The target was the bacterial UPF0235 protein GXZ75_10815.

Target sequence: MSVINISEKDGKVTFKVKVQPRASKNELAGILGDEVKIRITAPPVDGEANKGVIRFFADLFQVPKAAVTIVSGLSSRSKTVEISGVNTSEVLKVLKK

Starting antibody Fv, with the heavy chain (HC) and light chain (LC) each numbered sequentially: VH: QITLKESGPTLVKPTQTLTLTCSFSGFSLSTDGVGVGWIRQPPGKALEWLALITYFDIKRHTTSLKTRLTISKDTSKNQVVLTMTNMDPVDTATYYCARVLSNDDTGNRSIDIWGQGTTVTVSS VL: ELVLTQPPSVSAAPGQKVTISCSGSSSLMGRNRLSWYQQLPGTAPKLLIYDNNKRASGIPDRFSGSKSGTSATLGITGLQTGDEADYYCGTGMFLLKPGVFGGGTELTVL

The two are predicted to dock like this:
């Protein structure tokens, strides 16, 4: 029923994220439709929320911050995130936790 | 000054559960790129990773002990707790907690500050 | 299969140079940056080198690290009796793989 929209191309994995800013803690918050829901403590201003999302996934996947890009949805709670240096299998194992 | 200190029982009987607390100062688990790990060393033997918990509450456990280990944090108390179930004499070791830093430019993790360690003996 | 291999022991005289090797599979070594730790007798380990070749704060430049292919090397020049210790190479804990330490190398200064 809930199926993450995830793809891999040219050594990069892309998936959809739903962001809840100003949360009490940073965490994975499950799957919402085809999106990975996350909670971040950063305020809901675009620059800070986007920095929080990048830091979250860089730490989660142990990749440099430069390997994490928000490729769409910079001003939206629904974002598309792209990560270099991981594959689809690795990402799914982490996100299904 | 950054310090970490392990506390808990030094003698445990086989089958019992070990609970160790890492109390640290000079840094916070609310800081990006910071984690606390647990490493053990049996007498005269090599270092072995046990577990890691990060700022984002991401938890990692060594695969061979995954079902026996639990790691948690209390950021407000500057504490990390490791629980290990069903202790056996082979688990006799010095247990270290340590600060783990992520390098934002490489994504690499390394242990930069170690606690002094606590020796735990598992014996009938 | 995630193993880092070190020689069990090395020795050299005071003032000399020694190297300690650390090797692993191409998948382990190609995906990871290495750290080196010194453990003096009866003490906790201390970080010497991180990210393959960067010295930790306060570590003298006679300690150096390098990594090429499936092998990494810790170099120590101007050996002192106080360098007598166990030396470990290691990785951090990674997303889908456990963190790994080598078996350790005992350095004797004679």
């Amino acid at each position: 029923m809930s199926v993450i929209n995830i793809s891999e191309k040219d050594g990069k994995v892309t998936f959809k994220v739903k962001v809840q800013p100003r949360a009490s803690k940073n965490e994975l918050a499950g799957i919402l439709g085809d999106e990975v829901k996350i909670r971040i403590t950063a305020p809901p201003v675009d620059g800070e929320a986007n920095k929080g999302v990048i830091r979250f996934f860089a730490d989660l996947f142990q990749v440099p911050k430069a390997a994490v890009t928000i490729v769409s949805g910079l001003s939206s709670r629904s974002k598309t995130v792209e990560i270099s240096g991981v594959n689809t299998s690795e990402v799914l194992k982490v996100l299904k936790k | 000054q950054i310090t970490l200190k392990e506390s808990g029982p030094t003698l445990v009987k086989p089958t019992q559960t070990l609970t160790l607390t890492c109390s640290f100062s000079g840094f916070s688990l609310s800081t990006d790129g910071v984690g606390v790990g647990w490493i053990r060393q049996p007498p005269g033997k090599a270092l072995e990773w046990l577990a890691l918990i990060t700022y984002f509450d991401i938890k990692r456990h060594t695969t061979s002990l995954k079902t026996r280990l639990t790691i948690s944090k209390d950021t407000s108390k500057n504490q990390v707790v490791l629980t290990m179930t069903n202790m056996d004499p082979v688990d006799t070791a010095t247990y270290y907690c340590a600060r783990v830093l992520s390098n934002d430019d490489t994504g690499n993790r390394s242990i930069d500050i170690w606690g002094q360690g606590t020796t735990v003996t598992v014996s009938s | 299969e995630l193993v880092l291999t070190q020689p069990p022991s090395v020795s050299a005289a005071p003032g000399q140079k020694v190297t300690i090797s650390c090797s692993g599979s191409s998948s382990l070594m190609g995906r990871n940056r290495l750290s080196w730790y010194q453990q003096l007798p009866g003490t906790a380990p201390k970080l010497l080198i991180y990210d393959n070749n960067k010295r930790a704060s306060g570590i003298p430049d006679r300690f150096s690290g390098s990594k090429s292919g499936t092998s990494a090397t810790l170099g120590i020049t101007g050996l002192q009796t106080g360098d007598e210790a166990d030396y470990y190479c290691g990785t951090g804990m990674f997303l889908l793989k456990p963190g790994v330490f080598g078996g350790g190398t005992e350095l004797t200064v004679l």

All complexes were computer models, so both structures and binding outcomes were predicted, not measured.

The first step made two substitutions, HC T106S + LC R31G, in the starting design, which served as the parent. HC T106 had grazed target P64, and LC R31 had formed a salt bridge with target E90. The pair was predicted to weaken binding. The variant could not be placed reliably, but losing the salt bridge was a plausible cause.

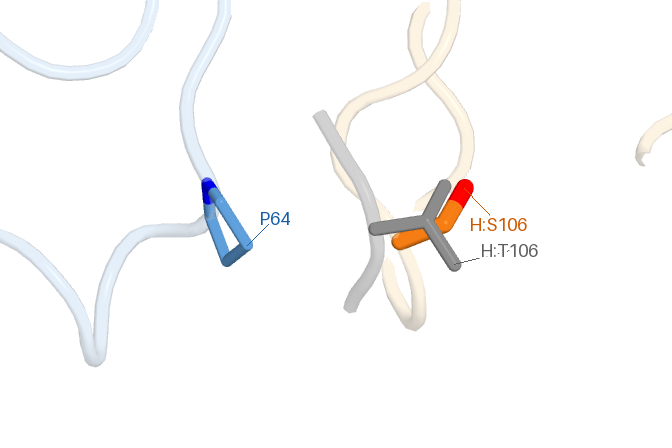
HC T106S near target P64, overlaid on the parent's pose, with the old side chain gray, the new one orange and target residues blue. Here and below, any dashes link polar atoms that lie close in one sampled model; the text follows the consensus of the predictions, so the two can differ.

Next came HC G107S + LC L96V. The glycine had brushed target Q62, V63 and P64, while the leucine had rested against target E90. This combination was expected to hurt. Its pose was uncertain, leaving open whether serine restricted the loop or valine lacked reach.

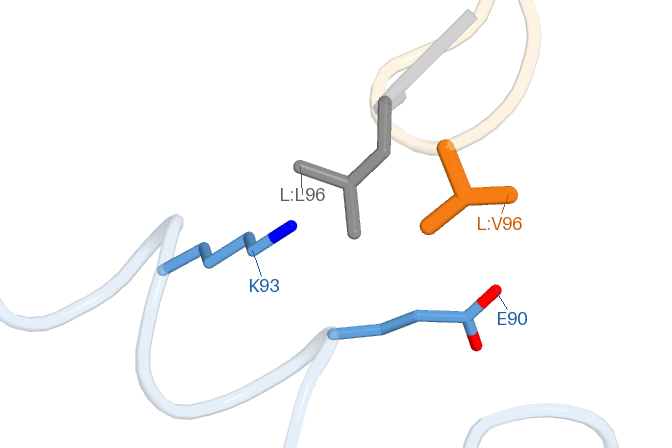
LC L96V overlaid on the parent's pose, beside target E90 and K93.

HC D32S + G107E changed the same glycine and an aspartate that had packed and formed a salt bridge with target R55. The result was a predicted loss. No dependable pose emerged, and either the missing charge pair or the added glutamate might have been responsible.

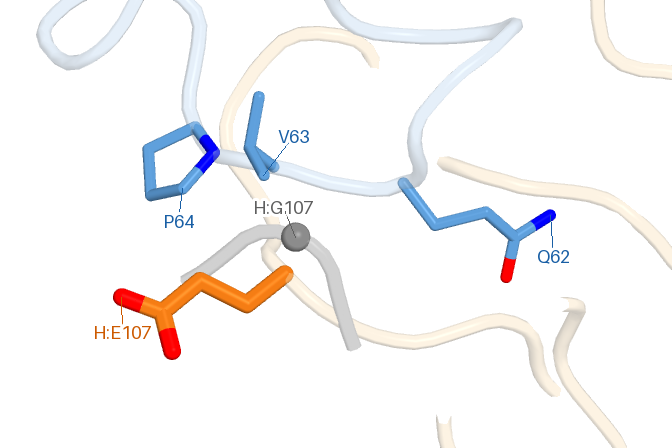
HC G107E with target Q62, V63 and P64.

HC T106N replaced only the threonine at the edge of target P64. Binding was predicted to weaken. The new contacts could not be assigned, and the faint original contact did not explain the loss.

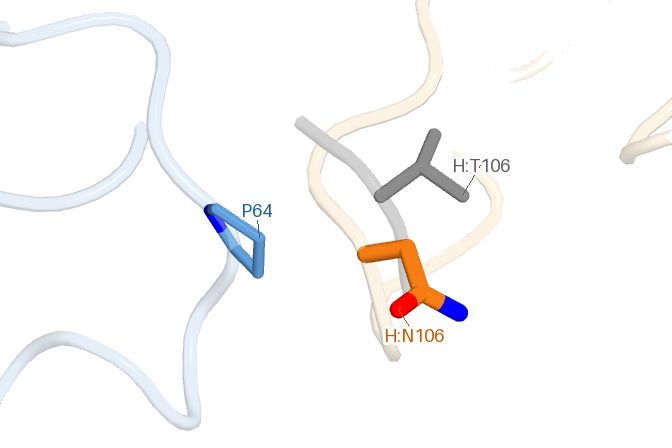
HC T106N beside target P64.

HC G107L + R109L put two leucines into CDR-H3. The glycine had hardly met the target, whereas the arginine had held target D59 through a salt bridge and a hydrogen bond to its backbone. The substitutions were expected to hurt, so the starting design remained the parent. Although the pose was unresolved, leucine's inability to make either polar contact offered a likely reason.

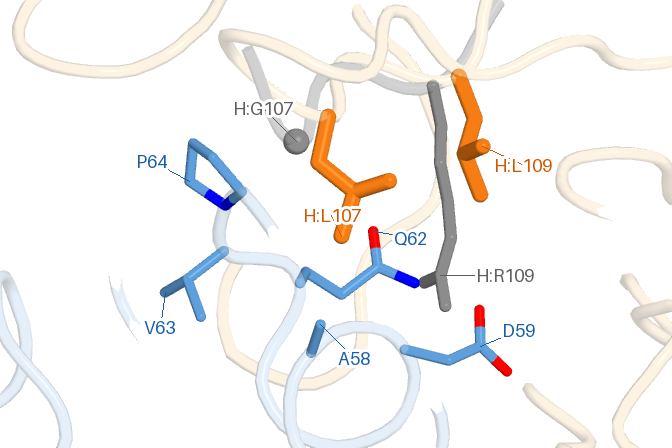
HC G107L + R109L with target D59, Q62, V63 and P64.

HC F56M changed a CDR-H2 phenylalanine that had nestled against target N26, R55, F56 and D59. It gave a large predicted gain and became the parent. Methionine touched the same four residues, while HC Y55 gained packing against target D59 and HC D57 gained hydrogen bonds to the side chain and backbone of target N26. The flexible side chain may have let the loop settle more snugly, outweighing the contacts lost between HC D104 and target K65 and the packing lost between LC F94 and target Q62.

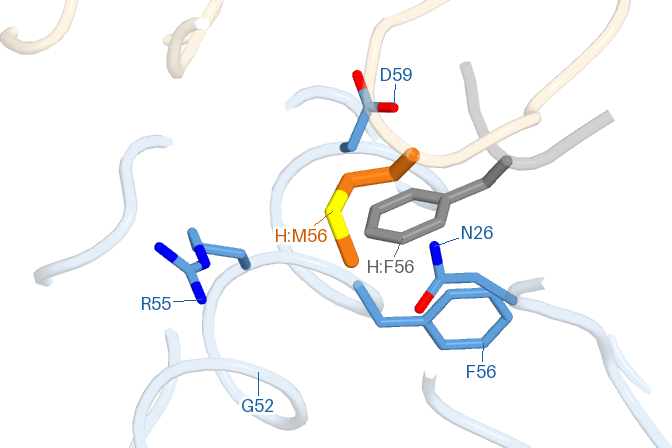
HC F56M among target N26, G52, R55, F56 and D59.

LC L95F enlarged a leucine that, in this parent, had contacted target F61, E90 and V94 and hydrogen-bonded through its backbone to target Q62. Predicted binding was essentially unchanged, and leucine stayed. Phenylalanine kept the backbone bond but packed only against V94, so the extra bulk apparently offered no advantage.

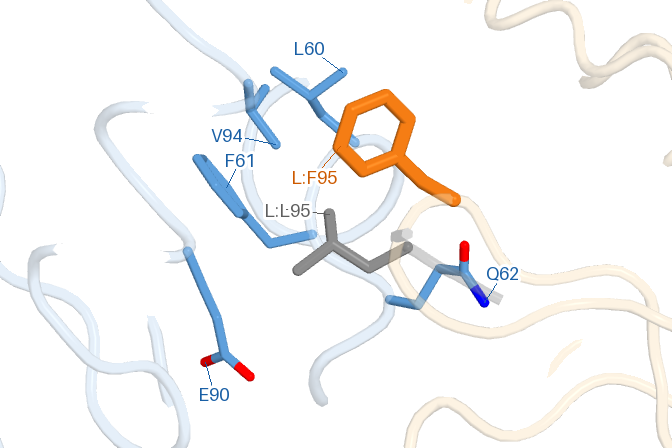
LC L95F with target L60, F61, Q62, E90 and V94.

HC T54N altered a threonine that had both hydrogen-bonded to and packed against target D59. This step was predicted to weaken binding. Asparagine scarcely reached D59, and HC M56 lost its packing there too. Despite new contacts elsewhere, the site seemed to need threonine's particular geometry as well as its polarity.

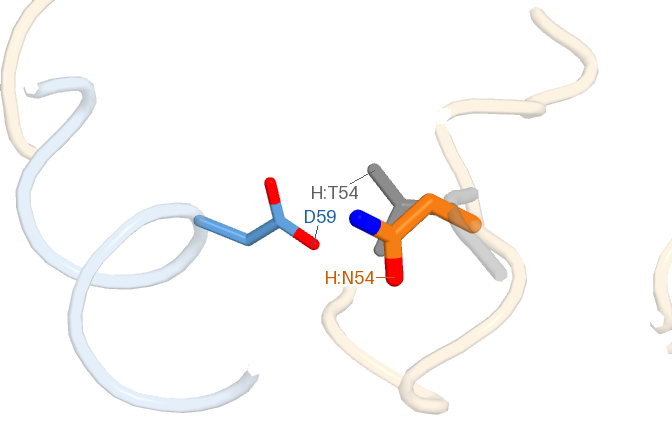
HC T54N beside target D59.

HC Y55W + LC L96F enlarged two residues: the tyrosine had lain against target R55 and D59, the leucine against target K93. A predicted loss followed. Phenylalanine packed against target F61, E90 and V94, but tryptophan only skimmed target N26, R55 and D59. Its larger ring may have fitted poorly, although neither substitution was tested alone.

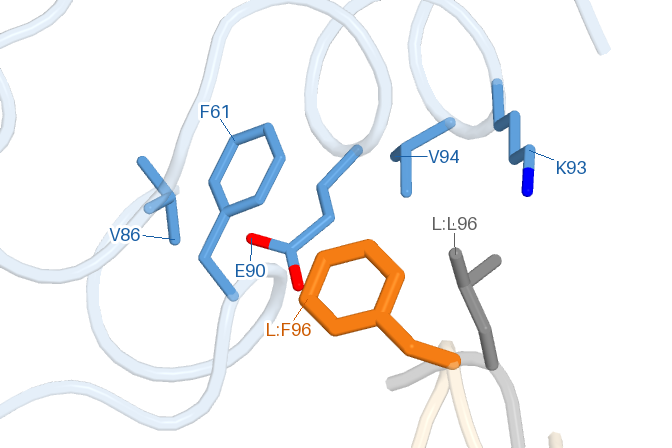
LC L96F among target F61, V86, E90, K93 and V94.

HC M56Q placed an amide where methionine had met target N26, R55, F56 and D59. It was expected to hurt considerably. Glutamine hydrogen-bonded to the backbone of target F56 and packed against target F56 and L60. Meanwhile, HC D32 lost its salt bridges to target R55 and K65, and HC T54 its hydrogen bond to target D59. Satisfying the amide may have pulled the interface out of register.

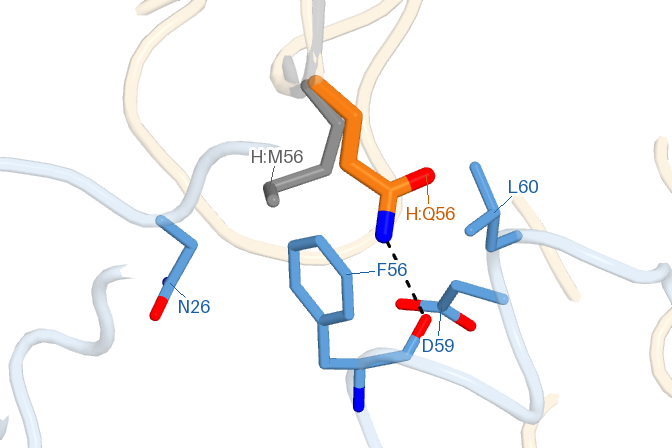
HC M56Q with target N26, F56, D59 and L60, the parent overlaid on the variant's pose.

HC D104W put a large aromatic ring in place of a CDR-H3 aspartate that, in this parent, had only brushed target P64 and K65. The substitution was predicted to weaken binding. Tryptophan packed against K65, so the contacts did not explain the loss, though removing a negative charge near that lysine may have played a part.

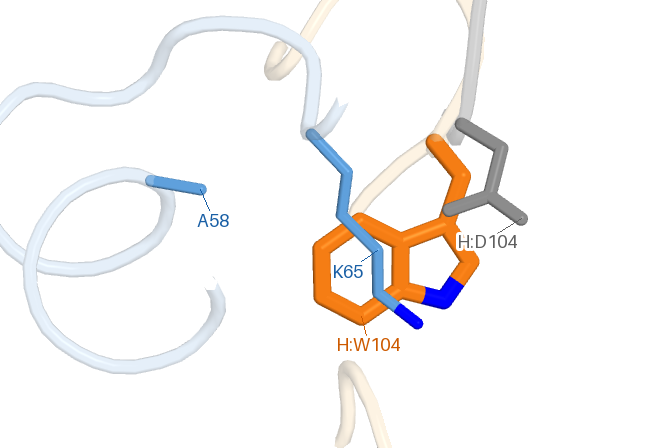
HC D104W beside target A58 and K65.

HC M56H + R109K replaced the methionine that had lain against target N26, R55, F56 and D59, and the arginine that had engaged target D59 and Q62. The predicted loss was large. Histidine contacted target F56, D59 and L60 but no longer packed against N26 or R55, and lysine retained only the D59 salt bridge. Both a rigid, polar ring and the loss of arginine's hydrogen bonds could have contributed.

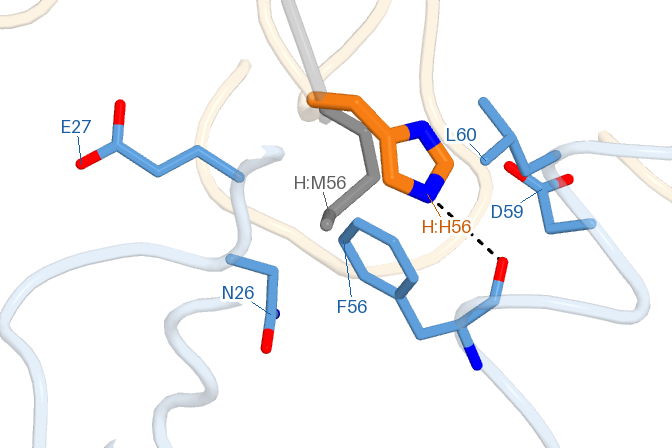
HC M56H with target N26, E27, F56, D59 and L60, the parent overlaid on the variant's pose.

HC Y55F + LC M93G took the hydroxyl from the tyrosine resting on target R55 and D59, and the side chain from a methionine whose backbone had hydrogen-bonded to target Q62. Together they were expected to help, and the variant became the parent. Both positions kept those contacts, and LC L96 gained packing against target K97. However, HC R60 came close to that lysine's like charge, and HC R60 and R109 each lost a hydrogen bond. A less polar ring or a more flexible CDR-L3 may have improved the fit, but their effects could not be separated.

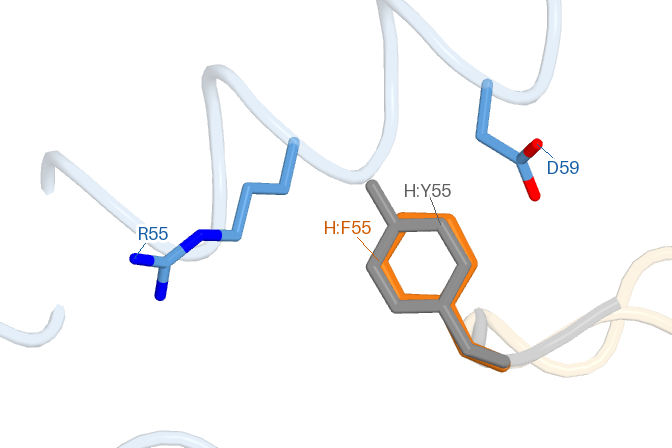
HC Y55F beside target R55 and D59.

HC M56F returned the original phenylalanine to the spot where methionine had touched target N26, R55, F56 and D59. Binding was predicted to weaken sharply. The ring met the same four residues, but HC F55 lost its packing against target R55 and D59, and HC D57 its hydrogen bond to the backbone of target N26. The rigid ring probably displaced its neighbors, and renewed contacts between HC D104 and target K65 apparently did not compensate.

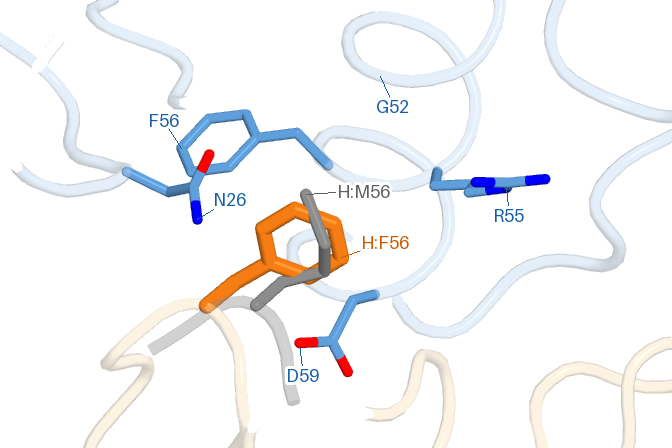
HC M56F among target N26, G52, R55, F56 and D59.

HC T106S, now on its own, trimmed a methyl group from the threonine that had grazed target Q62, V63 and P64. Predicted binding stayed about level, and the parent was kept. Serine made the same faint contacts, suggesting that the methyl mattered little. This also pointed to LC R31G as the likelier cause of the first step's predicted loss, although the parent had changed since then.

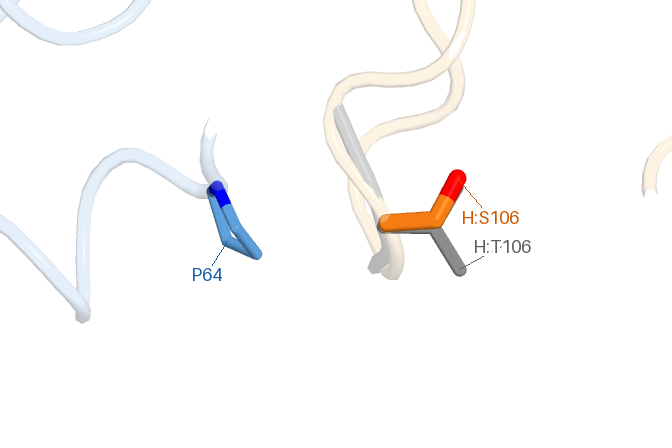
HC T106S beside target P64.

The best design carried HC Y55F + HC F56M + LC M93G. Its interface was modeled with confidence, and it was predicted to bind far more strongly than the starting antibody.

Final sequence: VH: QITLKESGPTLVKPTQTLTLTCSFSGFSLSTDGVGVGWIRQPPGKALEWLALITFMDIKRHTTSLKTRLTISKDTSKNQVVLTMTNMDPVDTATYYCARVLSNDDTGNRSIDIWGQGTTVTVSS VL: ELVLTQPPSVSAAPGQKVTISCSGSSSLMGRNRLSWYQQLPGTAPKLLIYDNNKRASGIPDRFSGSKSGTSATLGITGLQTGDEADYYCGTGGFLLKPGVFGGGTELTVL

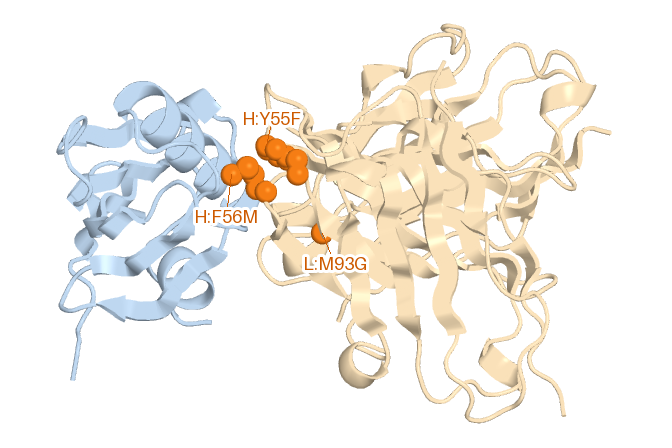
The final complex, with the target pale blue, the binder pale orange and the side chains that differ from the start as orange spheres.

The predictions favored an interface built around CDR-H2, lying against target N26 and the helix bearing target R55, F56, D59 and L60. The clearest preference was for flexible, nonpolar methionine at HC 56. Around it, the best model had threonine at HC 54 hydrogen-bonding to target D59, a single aromatic ring at HC 55, aspartate at HC 57 bonding to target N26, and isoleucine at HC 58 covering target F56 and L60. Complementary charges framed this patch: HC D32 with target R55 and K65, HC R109 with target D59, and LC R31 with target E90. CDR-L3 added backbone hydrogen bonds to target Q62 and nonpolar packing around target V94 through LC L95 and L96.

The predictions argued against a rigid ring or a polar side chain at HC 56, asparagine at HC 54 or 106, and tryptophan at HC 104. With less certainty, because these came only in pairs, they also disfavored removing salt-bridge partners, replacing HC G107 or LC L96, and enlarging HC 55 to tryptophan.